Q: The target is a PAS domain-containing protein from Lactobacillus.

Target sequence: MSGKGQAQRYSGQGQKHLRAQLGFTLHDIASNIPVALMIYSQEDGRILFVNQGTLQLLGYDNLWDFYDEVNTQAVHVVAPRDLQRVTDWLKKFKDNQQESDQLKYRVINRGGGEIKVLANFHLVENPHYGPIIYQTLMTI

Starting minibinder: GKLSEEEKKDIKELFQENFYVAPDMTVEAALEILLEFFKITGMLKNEKFKEAYEKLKELLEAAKQ

A: The structures and binding effects described here, however plausible, are computed predictions and not measurements.

Q: The first trial makes L34A and F49Y in the binder. L34, in helix 2, touches target I29, and F49, in helix 3, touches target N32. Is predicted binding up, down or flat?

A: Down, by a lot. A34 has no lasting contact, Y49 shifts to target D28, and binder A52 also loses target I29. Uncovering that hydrophobic residue may be costly, though either substitution could be responsible.

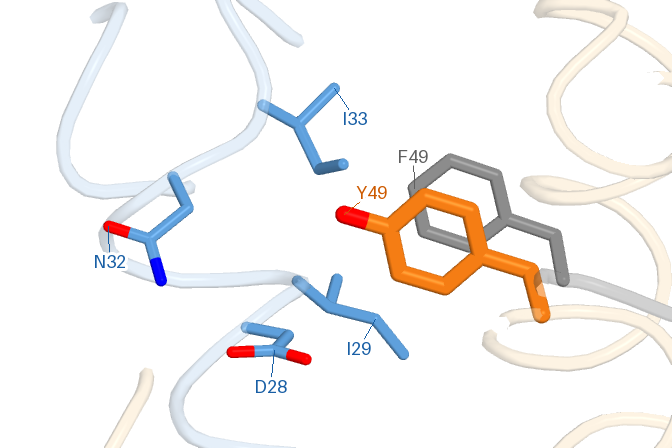
F49Y near target D28, I29, N32 and I33, with the old side chain gray, the new one orange and target residues blue. These views use one predicted model apiece and draw its polar contacts as dashes; the text follows the consensus of the predictions, so the two can differ.

Q: Next are M25W and F37Y. Loop residue M25 lies against target L48 and Y129, and F37, in helix 2, against target I33, L37 and Y134. Where does this variant stand in the predictions?

A: Far behind the starting design. W25 only grazes target Y129, and Y37 loses target I33. The rigid indole may not fit where flexible methionine does, or the added hydroxyl may suit this hydrophobic patch poorly.

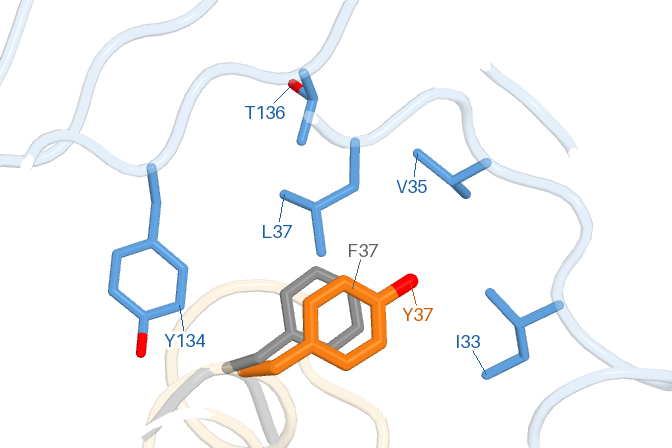
F37Y with target I33, L37 and Y134.

Q: A30, in helix 2, brushes target F49, and L59, in helix 3, touches target L22. Is any binding benefit predicted from A30L and L59Y?

A: Yes, a predicted benefit, and both carry forward. L30 still only brushes target F49, while Y59 reaches target L18 and L22 and hydrogen-bonds to Q21. Fuller coverage of that target helix could help, but the two effects are not separated.

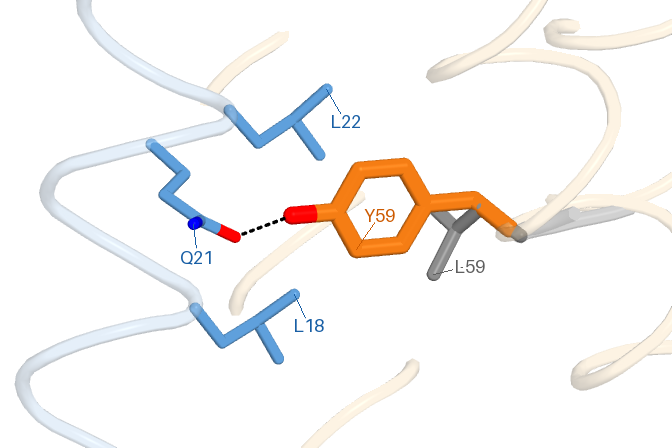
L59Y with target L18, Q21 and L22.

Q: In helix 3, A52 lightly touches target T25 and I29, and L56 skims those plus L22 and L26. Do A52R and L56F make a stronger or weaker predicted binder than the best design so far?

A: A much weaker one. Both new residues meet target T25, and F56 also meets L22, but contacts elsewhere with target L18, F49 and I132 disappear. The extra bulk may push the binder out of its fit.

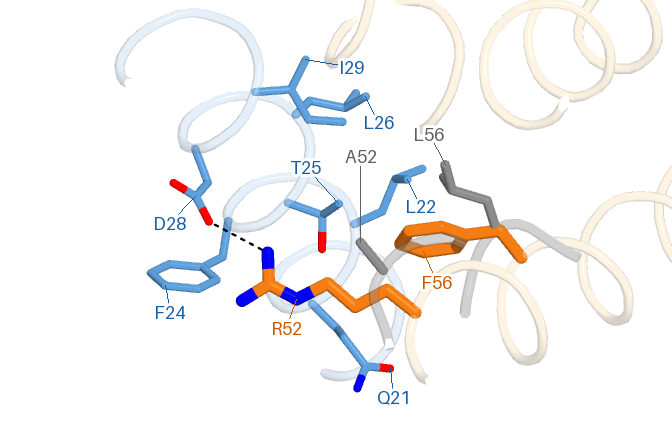
A52R and L56F with target L22, T25, L26 and I29.

Q: Loop residue F19 contacts target L26, A30, F49 and N51, with a backbone hydrogen bond to Y67. F38, in helix 2, touches target I29. Is the binder predicted to bind better with F19L and F38E?

A: No, far worse, and its placement is too uncertain to assign contacts. Plausibly leucine underfills the ring's space, or glutamate puts a charge against a hydrophobic surface.

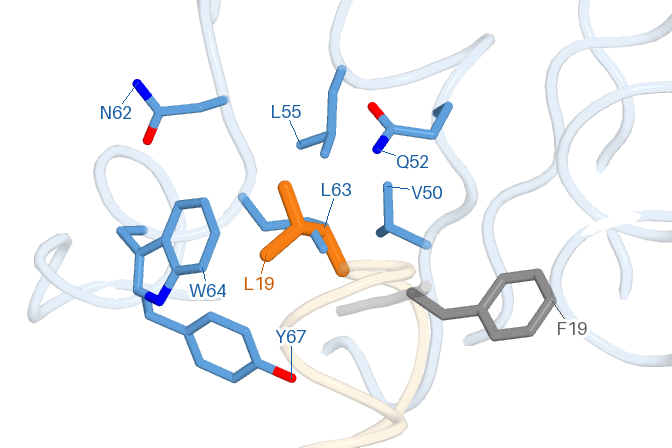
F19L, laid onto the earlier design's pose, with target V50, Q52, L63 and Y67.

Q: In helix 1, D10 now only grazes target R19, and N18 touches target L26. Do D10I and N18Y tend to improve or spoil predicted binding?

A: They improve it, and both are kept. I10 lies against target Q15, L18 and R19, and Y18 spans target L26, H27 and A30. A salt bridge from binder E17 to target R19 is lost, so broader nonpolar contact seems to matter more here.

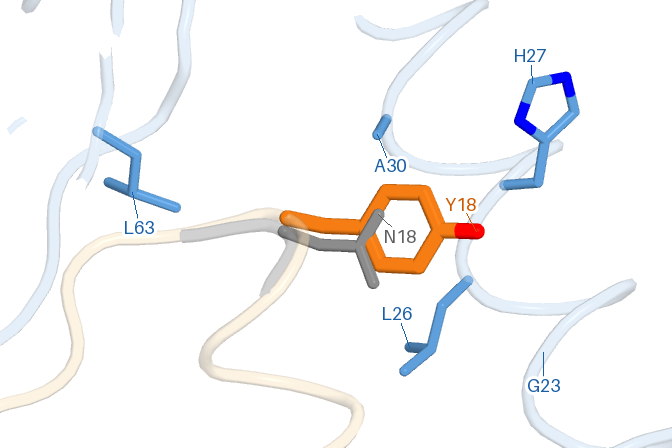
N18Y with target L26, H27 and A30.

Q: In helix 3, K48 forms a salt bridge with target D28, and Y59 touches target L18 and L22. Where does predicted binding go after K48M and Y59I?

A: Up, so this becomes the best design so far. M48 rests against target D28 and N32, and binder F49 gains target I33, while I59 merely brushes target L22. Close packing may be worth more than an exposed salt bridge, and tyrosine at 59 is evidently dispensable.

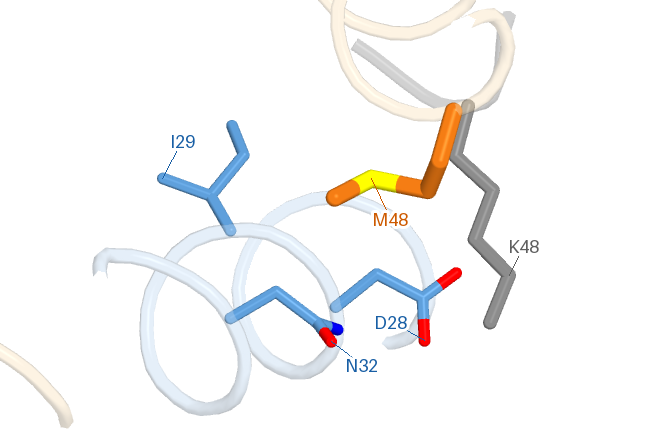
K48M with target D28, I29 and N32.

Q: I11, in helix 1, touches target L18 and L22, and F38 touches target I29. How do I11V and F38L compare with the best design so far?

A: They fall behind it in predicted binding. V11 keeps both leucines, but L38 hardly reaches target I29. That casts suspicion on losing the ring at 38, without isolating it.

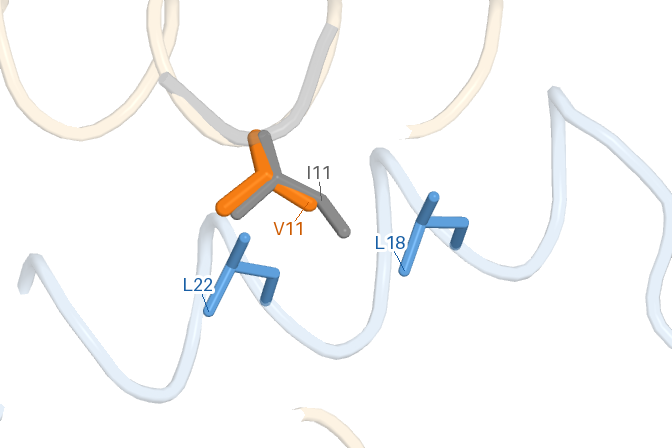
I11V with target L18 and L22.

Q: Loop residue Y20 contacts target I47, L48, V50, F66 and Y67, and its backbone hydrogen-bonds to that of V50. A52 touches target I29. Is there any predicted benefit from Y20G and A52G?

A: None, they are a large liability. G20 keeps only the backbone bond, G52 just grazes target T25, and binder Q16, F19 and V21 lose their links to target Y67. Glycine probably leaves the tyrosine's site empty, and may also loosen helix 3.

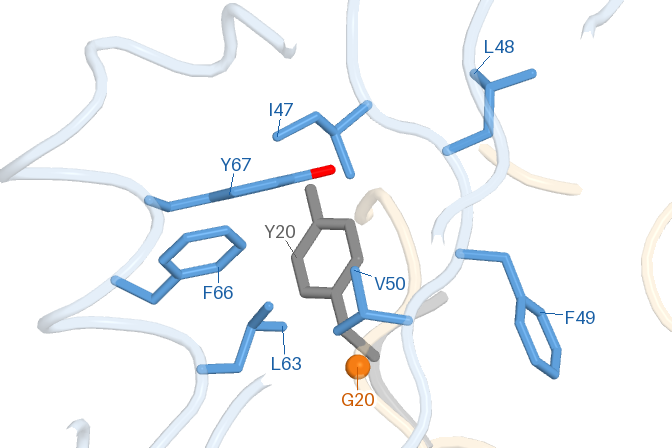
Y20G with target I47, L48, V50, F66 and Y67.

Q: In helix 3, K55 brushes target T25, and A62 has no lasting target contact. Is the predicted binder stronger or weaker with K55T and A62M?

A: Neither, it is about equivalent, and the pair is not kept. T55 meets target Q21 and T25, and M62 meets target L18, but binder E7 loses target L18 and binder F49 loses target I29. Gains and losses may cancel.

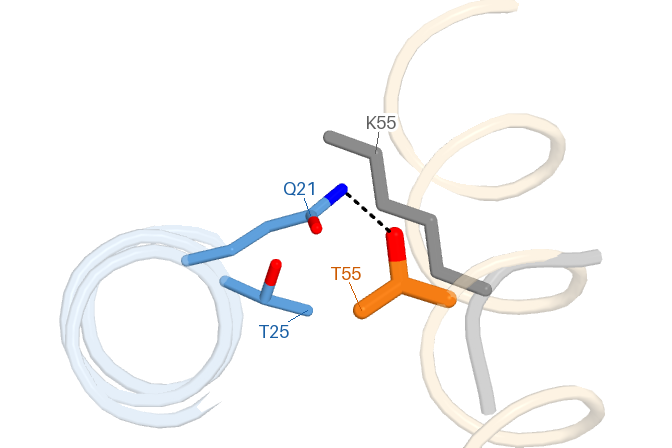
K55T with target Q21 and T25.

Q: Now Y20G is paired with K55T, replacing the ring beside target F66 and Y67 and the lysine near target T25. Is predicted binding better?

A: No, much worse. T55 touches target Q21, while G20 retains just its backbone bond and the links to target Y67 vanish again. K55T was tolerated alongside A62M, so Y20G is the likely cause.

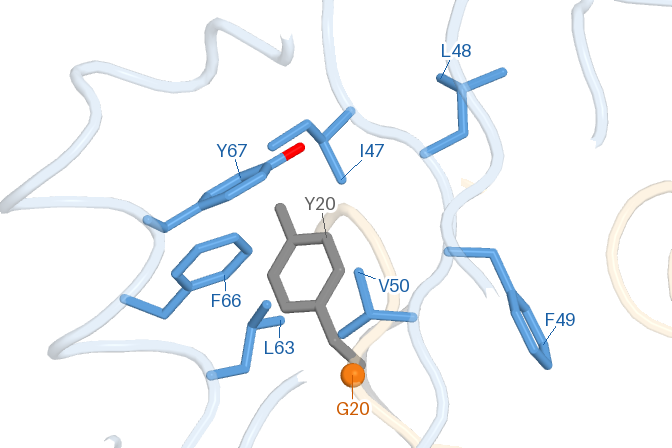
Y20G with target I47, V50, F66 and Y67.

Q: Another trial combines Y20G with T26S, at a loop residue that skims target Y129. Does this improve or spoil predicted binding?

A: It spoils it badly. S26 stays in light contact with target H128 and Y129, a small change beside the loss of the tyrosine's contacts. The backbone bond to target V50 survives but apparently cannot compensate.

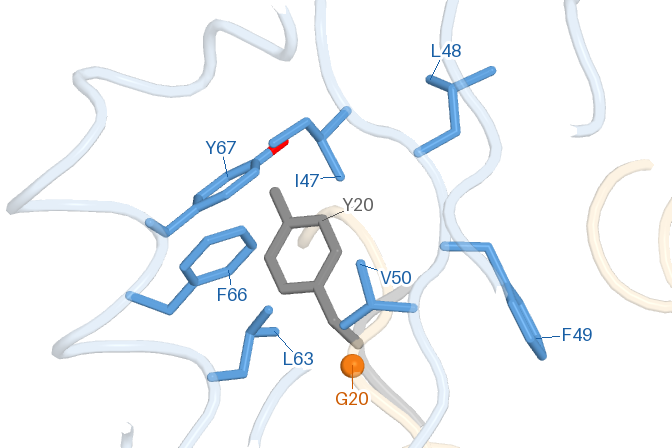
Y20G with target L48, V50, F66 and Y67.

Q: What about Y20G with E47P, where E47, in helix 3, makes no lasting target contact? Up, down or flat?

A: Sharply down in the prediction. P47 makes no lasting contact either, and the same links to target Y67 go. Proline could disturb the helix, but the missing tyrosine is the simpler explanation.

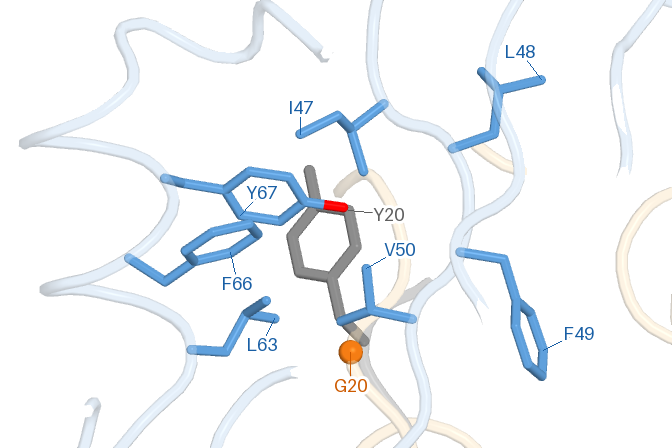
Y20G with target I47, L48, F66 and Y67.

Q: Where does Y20G stand when combined with I11V, which shortens the side chain against target L18 and L22?

A: Behind the best design so far in predicted binding, though less severely than the other Y20G variants. V11 holds both leucines, binder I10 gains target L18, and G20 again keeps only its backbone bond. The contacts don't clearly explain the milder loss, but it argues against valine being very harmful.

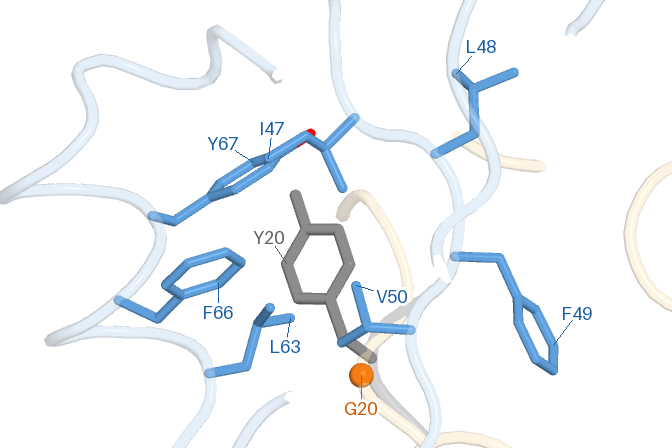
Y20G with target I47, L48, V50 and Y67.

Q: I10 touches target Q15 and R19, and Y18 touches target L26, H27 and A30. Is any benefit expected from I10E and Y18N?

A: None, they are a predicted liability. E10 only grazes target R19 despite its opposite charge, and N18 loses target H27. This supports the earlier gain from hydrophobic and aromatic residues here, again without dividing the credit.

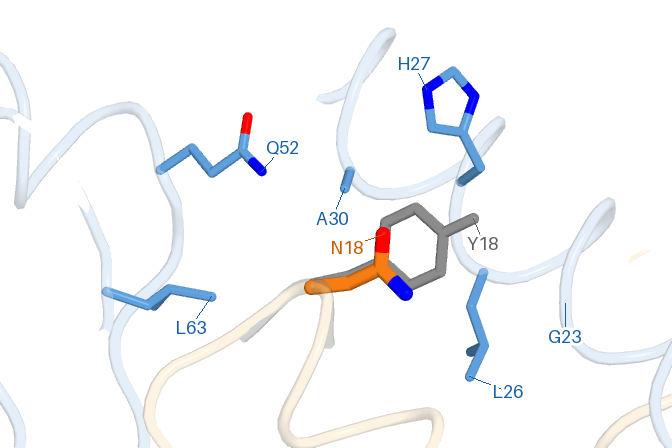
Y18N with target L26, H27 and A30.

Q: I10 lies by target Q15 and R19, and binder F49 by target I29, N32 and I33. Do I10D and F49Y give a stronger or weaker predicted binder?

A: A weaker one. D10 hydrogen-bonds to target Q15, and Y49 to the backbone of target N32, but the ring loses target I29 and I33. The new polar bonds apparently do not repay the lost nonpolar contact.

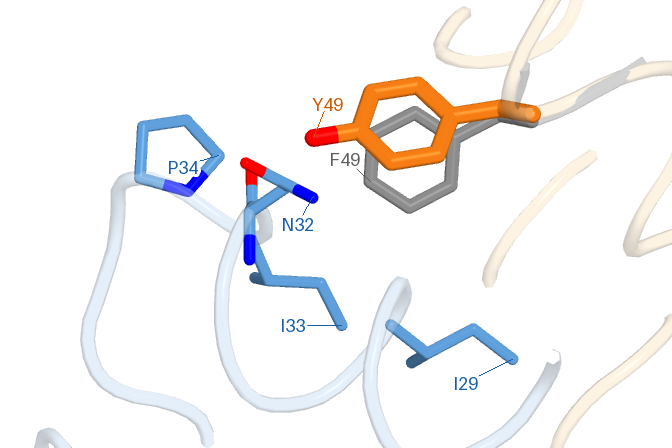
F49Y with target I29, N32 and I33.

Q: Y20 sits among target I47, L48, V50, F66 and Y67, and E36, in helix 2, touches target V124 and Y134. Is predicted binding better with Y20E and E36D?

A: No, far worse, with no reliable placement on the target. A charge in the tyrosine's hydrophobic site is the likely problem, although the shorter D36 may contribute.

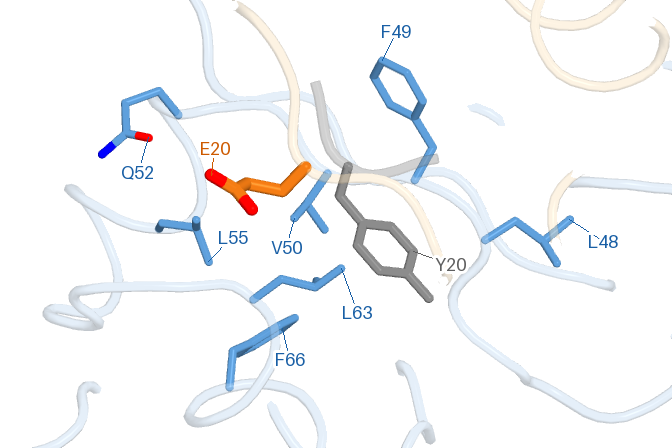
Y20E with target L48, F49, V50 and F66.

Q: Which design is best overall?

A: The one carrying D10I, N18Y, A30L, K48M and, by way of tyrosine, L59I. It is predicted to bind far better than the start, with a confidently modelled interface.

Final sequence: GKLSEEEKKIIKELFQEYFYVAPDMTVEALLEILLEFFKITGMLKNEMFKEAYEKLKEILEAAKQ

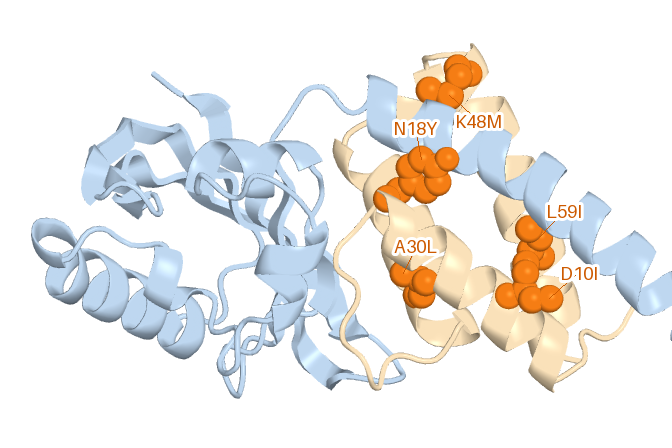
The final complex, with the target pale blue, the binder pale orange and side chains that differ from the start as orange spheres.

Q: What does this target want from a binder?

A: The predictions favor broad hydrophobic coverage around a loop that pairs with a target strand. Binder Y20 and A22 make backbone hydrogen bonds to target V50 and L48. The best-supported need is the aromatic side chain at 20, since every variant lacking it fares worse. Beside it, the favored designs keep F19 and M25.

Along the target helix, the predictions favor a hydrophobic residue at binder position 10 and an aromatic one at 18, with I11, L14 and F15 covering the target's leucines. Binder F38, F49 and the small A52 gather around target I29, with M48 nearby. Binder I33, E36, F37 and I40 cover the sheet around target Y134, and binder L30 meets target F49. Position 59 accepts tyrosine or isoleucine.

Because substitutions come in pairs, the warnings are less certain individually. The predictions disfavor trimming or charging the rings at 19, 20 and 38, adding hydroxyls at 37 and 49, enlarging 25, crowding 52 and 56, and placing an acid at 10 merely because target R19 is close.